# Designing a Minibinder Against MPT70

The surface that this binder covers on immunogenic protein MPT70, from Rhodobacterales, is built from helices, strands and connecting loops. It mixes nonpolar side chains with polar and charged ones.

Target sequence: MPRLPLIAAATIFSLWAPTVMAENHDEMTTLAETARDTDGYQTFHDAAERAGLIEMLTDEGPFTILAPTDAAFDNIDTDASNVLTDENTDALKALLMAHLIDGVLTKDELRAETEVTTLDGSTYTVEVDEGGEEIRIGDARVITADVAATNGTIHAIDTVLSGNGD

Starting binder, 84 residues: DDDEEELREALRLARLYAEIQEGVLKEAFKDGERRERFIERFVRRAIERFRSQPTEGMSRRERKILFLRILKSVFEELMEEARQ

The predicted pose of the binder on its target:
Amino acid sequence: MPRLPLIAAATIFSLWAPTVMAENHDEMTTLAETARDTDGYQTFHDAAERAGLIEMLTDEGPFTILAPTDAAFDNIDTDASNVLTDENTDALKALLMAHLIDGVLTKDELRAETEVTTLDGSTYTVEVDEGGEEIRIGDARVITADVAATNGTIHAIDTVLSGNGD
Amino acid sequence: DDDEEELREALRLARLYAEIQEGVLKEAFKDGERRERFIERFVRRAIERFRSQPTEGMSRRERKILFLRILKSVFEELMEEARQ
């Protein structure tokens, strides 16, 4: 089939060119910068920095982050709290990788999935309520979706995922 | 080409998975040389298993998801074998 004209390229989502070429938005930031600069993600960003993941969240991707809010981190159990504070960051890195999905999944794409697989290989069930408004991933509810970054997207969730999957 | 890039990405994901599991590996294998041999076997088996899968009609995204599940499965199998 022939290639669509320039206008069609601007209206069709592609994996590479539109993120860099179609939009000249100097305000759009990487996943790492977006987590740093957005209120409510500071615990996630600080944990990612301690675990040595900032370079990955800046330079690699695209990823979808299921980012627990600061409030979600306030409600974690003792074992997860110990992981956040342990001087050895191996378990912290594993916990955070349970919140990363390879590739971009928009809210609409999430609603079409029955499960998602995170970078640590864990799989979580995706449930959508009858109205199609609430998305639950494992035990976590998506509370803010489609926060765009240059190398991915962020969905805020209200619960820290355990890293054991469903 | 696209096949070479996909292999490079698979190797990246496999090594990333092993980094995630570093704590588990250090607990299971006190000897660094044994840990290295385990990781080499893990990566090799994961790639071989992935190449044997029927991926006809899968998108690149679908193949990456399959590979992540293979990484988890192969890691668990090799850990179980090592306990015997």

Every structure and effect on binding described here comes from computation, not experiment. The starting binder has no reliably predicted position on the target. Each design modifies the best design so far and is compared with it.

## The binder's first and third helices

Introducing R61Y into helix 3 leaves the predicted affinity about the same. The model now places the binder with Tyr61 against the target's Leu105 and Glu113, but this brings no clear advantage, and the change is not kept.

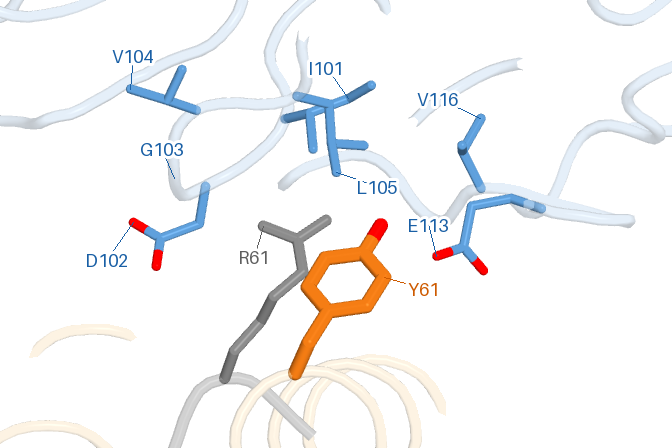
R61Y near target Leu105 and Glu113, with the old side chain gray, the new one orange and target residues blue. These views use one predicted model apiece and draw its polar contacts as dashes; the discussion ignores those that don't recur across predictions.

The computed effect of E22D, in helix 1, is essentially neutral. Aspartate shortens the side chain while keeping its charge, and the binder's placement remains uncertain.

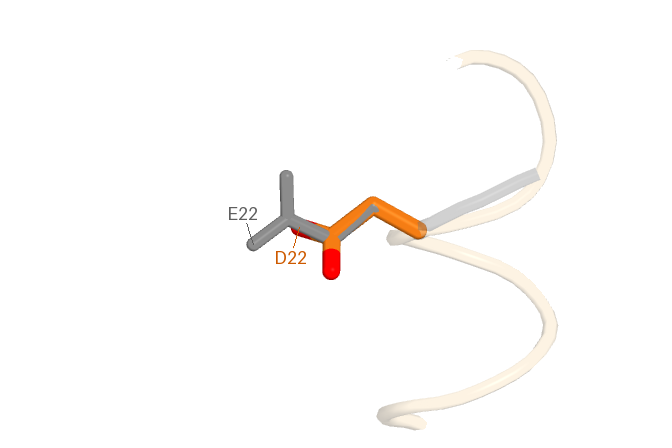
E22D, with the old binder laid onto the new pose and no target residue close enough to draw.

The combination L16H+K26N+K64E decreases the predicted affinity. It removes a hydrophobic side chain and a positive charge from helix 1 and reverses a charge in helix 3. With no dependable placement before or after, contacts cannot explain the loss.

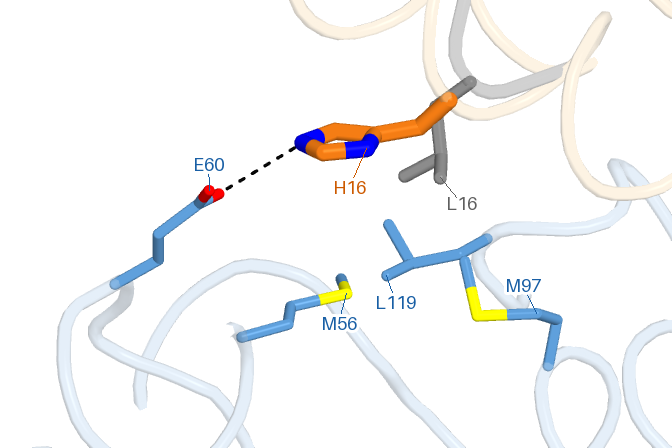
L16H near target Met56, Glu60, Met97 and Leu119.

After L16Y, the binder is expected to hold the target far more tightly, and it now has a well-defined position. Tyr16, in helix 1, lies against the target's Met56, Phe63, Met97 and Leu119 and hydrogen-bonds to Glu60. Tyrosine plausibly suits a greasy patch with an acidic rim, offering a ring to one and a hydroxyl to the other. This becomes the best design so far.

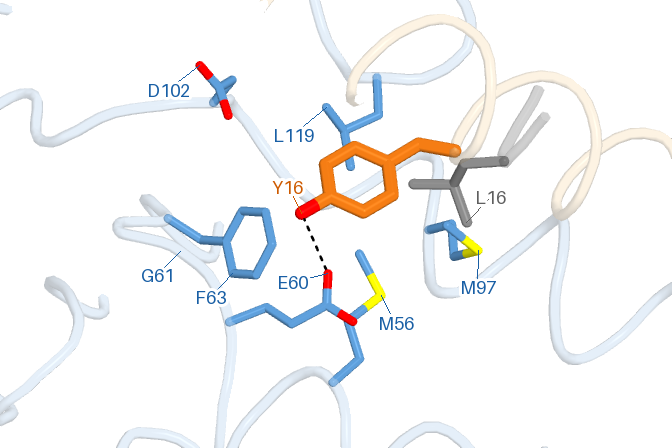
L16Y among target Met56, Glu60, Phe63, Met97 and Leu119.

## The hydrophobic patch and its acidic border

Introducing E19F into helix 1 greatly decreases the predicted affinity. Glu19 rests on the target's Met97, whereas Phe19 contacts Leu53, Met56 and Lys93, adding a backbone hydrogen bond to the last. Meanwhile, binder Tyr16 loses target Met97, and binder Ile20 loses target Ala94. The new ring may gain its contacts at its neighbors' expense.

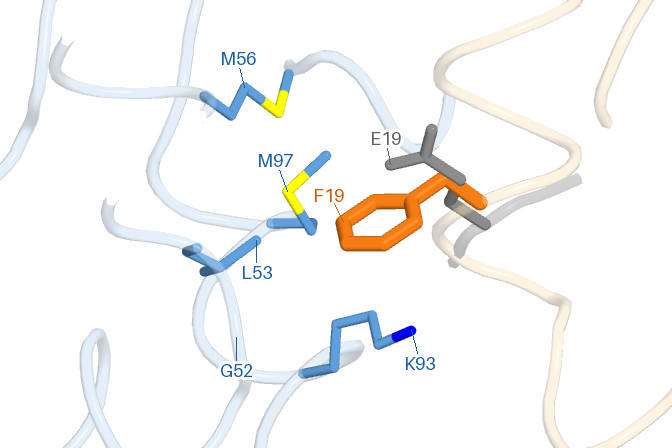
E19F beside target Leu53, Met56, Lys93 and Met97.

The computed effect of Y16L+K64R+K72R is strongly unfavorable. Leu16 retains the target's Met56 and Met97 but gives up Phe63, Leu119 and the bond to Glu60. In helix 3, Arg64 preserves only the salt bridge among lysine's interactions with target Asp102, while Arg72 adds a hydrogen bond to target Ser122. Losing tyrosine is a plausible cause, although the three changes are not separated.

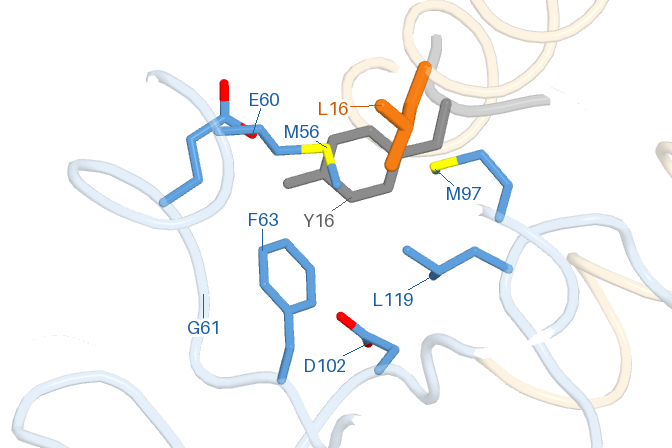
Y16L near target Met56, Glu60, Phe63, Met97 and Leu119.

The combination R12Q+R69E+K72E sharply decreases the predicted affinity, and the binder's placement becomes uncertain. Before the changes, Arg12 in helix 1 pairs with target Asp102. In helix 3, Arg69 pairs with target Glu115 and hydrogen-bonds to Thr123, while Lys72 rests on target Gly121. Removing one positive charge and reversing two probably makes a poor match for this acidic surface.

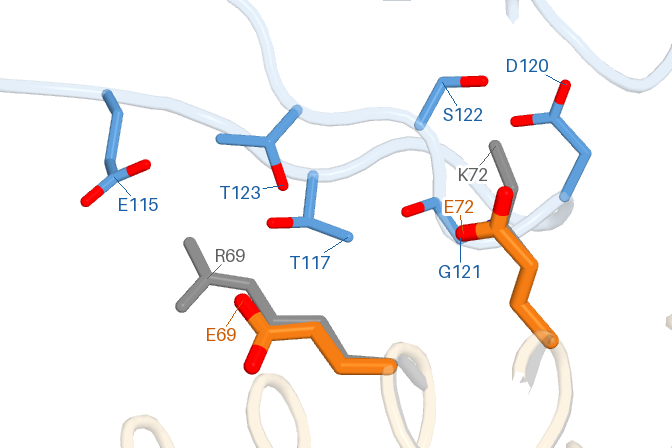
R69E+K72E laid onto the earlier design's pose, near target Glu115, Asp120, Gly121 and Thr123.

After K64Y, the binder is expected to hold the target far more loosely, again without a reliable placement. Lys64 packs against the target's Asp102, forms a salt bridge with it and hydrogen-bonds to its backbone. Tyrosine cannot supply the positive charge, which may explain the loss.

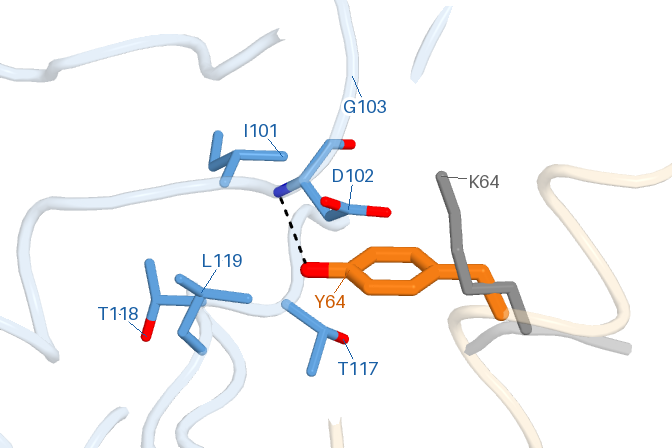
K64Y near target Asp102, Thr117 and Leu119.

## Helix 1 beside the target's Met97

Introducing I20A into helix 1 increases the predicted affinity. Ile20 touches the target's Ala94, Met97, Leu119 and Asp120, while alanine keeps only Met97 and Asp120. However, binder Tyr17 now reaches target Gly121, suggesting that a smaller side chain lets the helix settle differently. I20A joins L16Y in the best design so far.

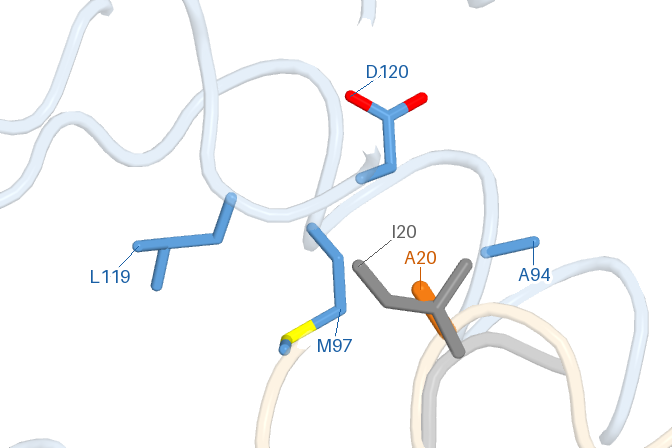
I20A beside target Ala94, Met97, Leu119 and Asp120.

The computed effect of Y16F+E19L+K72Y is strongly unfavorable. Phe16 stays on the hydrophobic patch but loses target Met97 and cannot hydrogen-bond to Glu60. Leu19 rests on the target's Lys93 and Met97, which glutamate only grazes, and Tyr72 loses lysine's faint contact with target Gly121. The missing hydroxyl may matter, but no single change can be blamed.

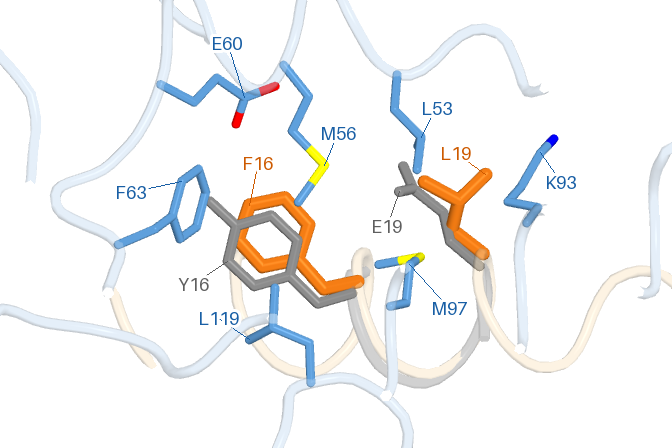
Y16F+E19L, with the old binder laid onto the new pose, near target Met56, Glu60, Phe63, Lys93 and Met97.

The A20Y change decreases the predicted affinity. Tyr20 adds the target's Ala94 to alanine's contacts, but binder Tyr17 loses target Gly121, and binder Arg61 loses target Leu105. Both isoleucine and tyrosine thus fare worse than alanine, suggesting that bulk here hinders packing elsewhere.

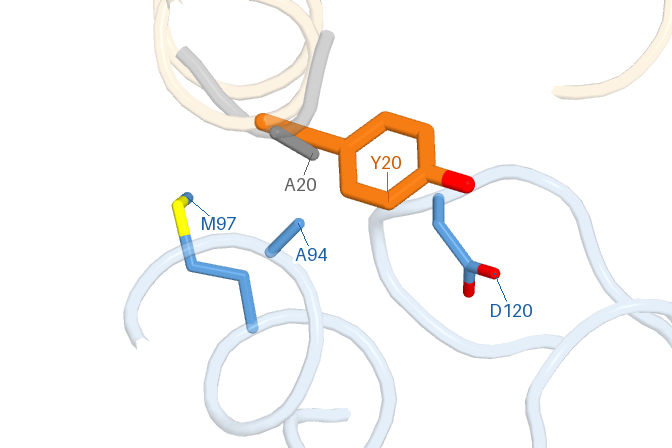
A20Y beside target Ala94, Met97 and Asp120.

After Y16L alone, the binder is expected to hold the target more loosely. Leucine still touches the target's Phe63, Met97 and Leu119, but loses Met56 and the hydrogen bond to Glu60. A smaller, purely nonpolar side chain appears to serve only part of this site.

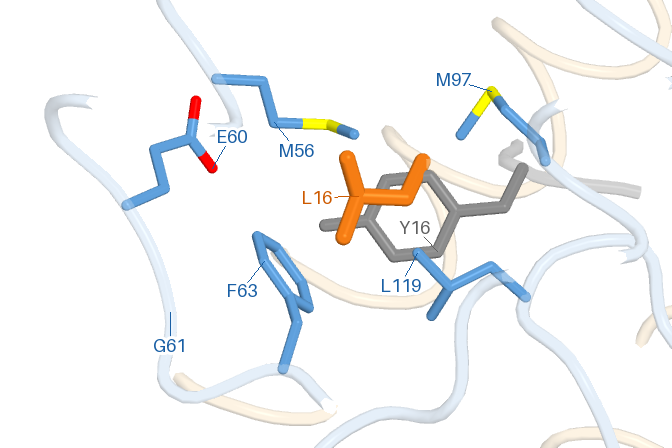
Y16L among target Met56, Glu60, Phe63, Met97 and Leu119.

## The edges and core of the interface

Introducing E19D+E22D+K26I into helix 1 decreases the predicted affinity, and the binder shifts on the target. Asp19 only brushes the target's Lys93. Like the glutamate it replaces, Asp22 pairs with target Lys93 while lying near the similarly charged Asp90. Ile26 cannot preserve lysine's salt bridge to that aspartate, a possible contributor to the loss.

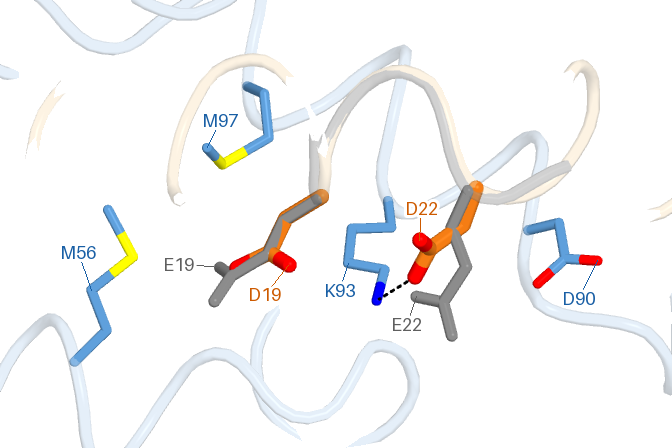
E19D+E22D near target Met56, Asp90, Lys93 and Met97.

The computed effect of Q21L+T55I+R83Q is unfavorable. Gln21, in helix 1, only grazes target Asp120, and leucine makes no lasting contact. Binder positions 55, in a loop, and 83, in helix 3, have no stable target contact in either form. Binder Arg61 loses target Leu105, but the contacts offer no clear explanation.

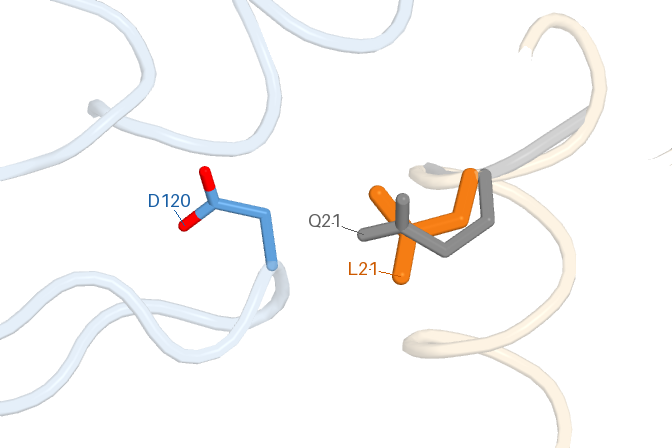
Q21L near target Asp120.

The E19R change decreases the predicted affinity. Arginine packs against the target's Met56 and Met97 and hydrogen-bonds to the backbone of Gly52, but also brings positive charge close to Lys93. As with phenylalanine, a larger side chain adds contacts without benefit, and here repulsion may contribute.

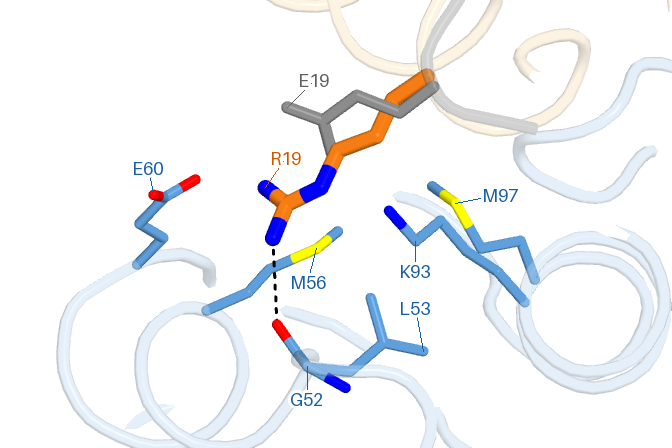
E19R near target Gly52, Met56, Lys93 and Met97.

After Y16H, the binder is expected to hold the target far more loosely. Histidine touches the same target residues as tyrosine and even hydrogen-bonds to Glu60, so the contacts alone do not explain the loss. Its smaller, more polar ring may be less suited to burial among hydrophobic side chains.

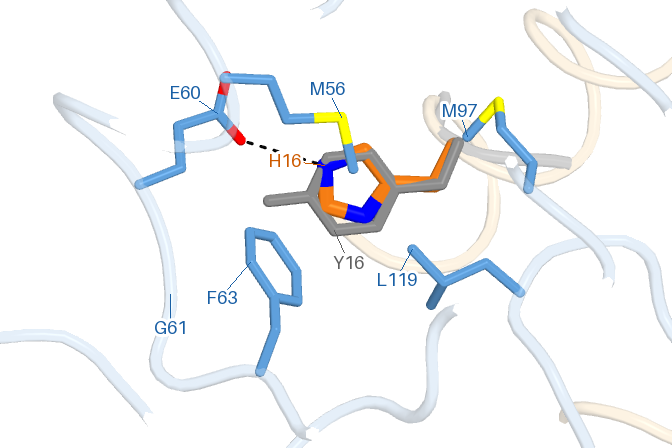
Y16H among target Met56, Glu60, Phe63, Met97 and Leu119.

Introducing E9D+Y17F+I65A increases the predicted affinity. In helix 1, position 9 still makes no stable target contact, and Phe17 rests on the target's Asp120 and Gly121 as tyrosine does. Ala65, like isoleucine, only grazes target Thr117. The gains appear elsewhere in helix 3, where Arg61 pairs with target Glu109, Leu68 packs against target Leu119, and Arg69 hydrogen-bonds to target Thr117. That helix may seat better, although no one change can be credited. All three are kept.

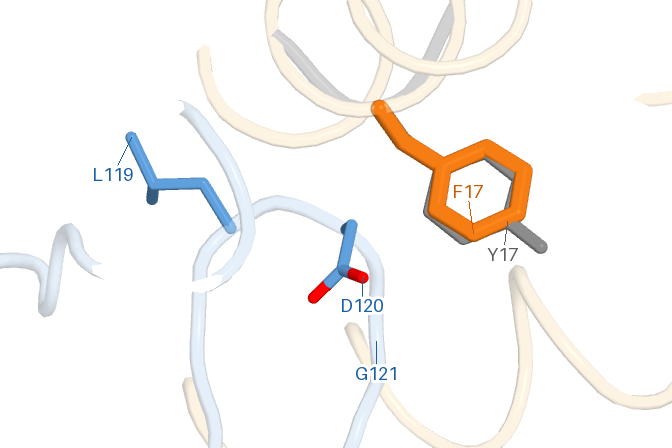
Y17F beside target Leu119, Asp120 and Gly121.

## The interface as a whole

The best design overall carries E9D+L16Y+Y17F+I20A+I65A. It is predicted to bind far better than the starting binder, with a confidently modelled interface.

Final sequence: DDDEEELRDALRLARYFAEAQEGVLKEAFKDGERRERFIERFVRRAIERFRSQPTEGMSRRERKALFLRILKSVFEELMEEARQ

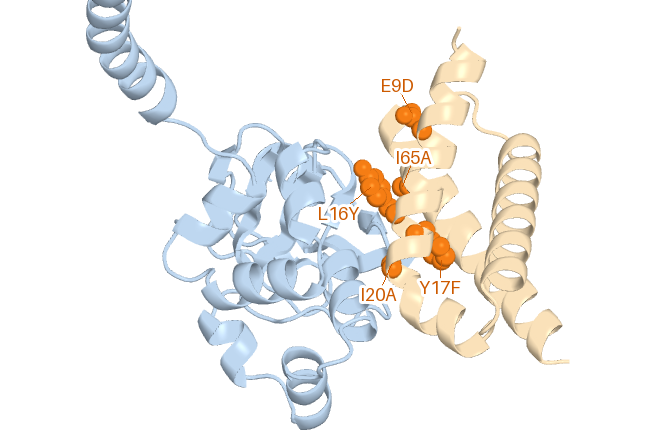
The final complex, with the target pale blue, the binder pale orange and side chains that differ from the start as orange spheres.

The predictions favor tyrosine at binder position 16, covering the target's Met56, Phe63 and Leu119 while hydrogen-bonding to Glu60. Leucine and histidine are each poorer substitutes. They also favor a small residue at position 20, against target Met97 and Asp120. Binder Phe17 and Leu68 extend the packing along the target's stretch from Thr117 to Gly121.

Around this core, the modelled interface matches positive side chains to target acids. The binder's Arg12 and Lys64 meet Asp102, Arg15 meets Glu60, Lys26 meets Asp90, Arg61 meets Glu109 and Glu113, and Arg69 meets Glu115. Of these, Lys64 has the clearest support from a single change. Binder Glu22 supplies the opposite pairing with target Lys93.

The predictions argue against stripping or reversing these positive charges in groups, replacing Lys64 with tyrosine, or placing bulky side chains at binder positions 19 and 20, even when that bulk adds contacts.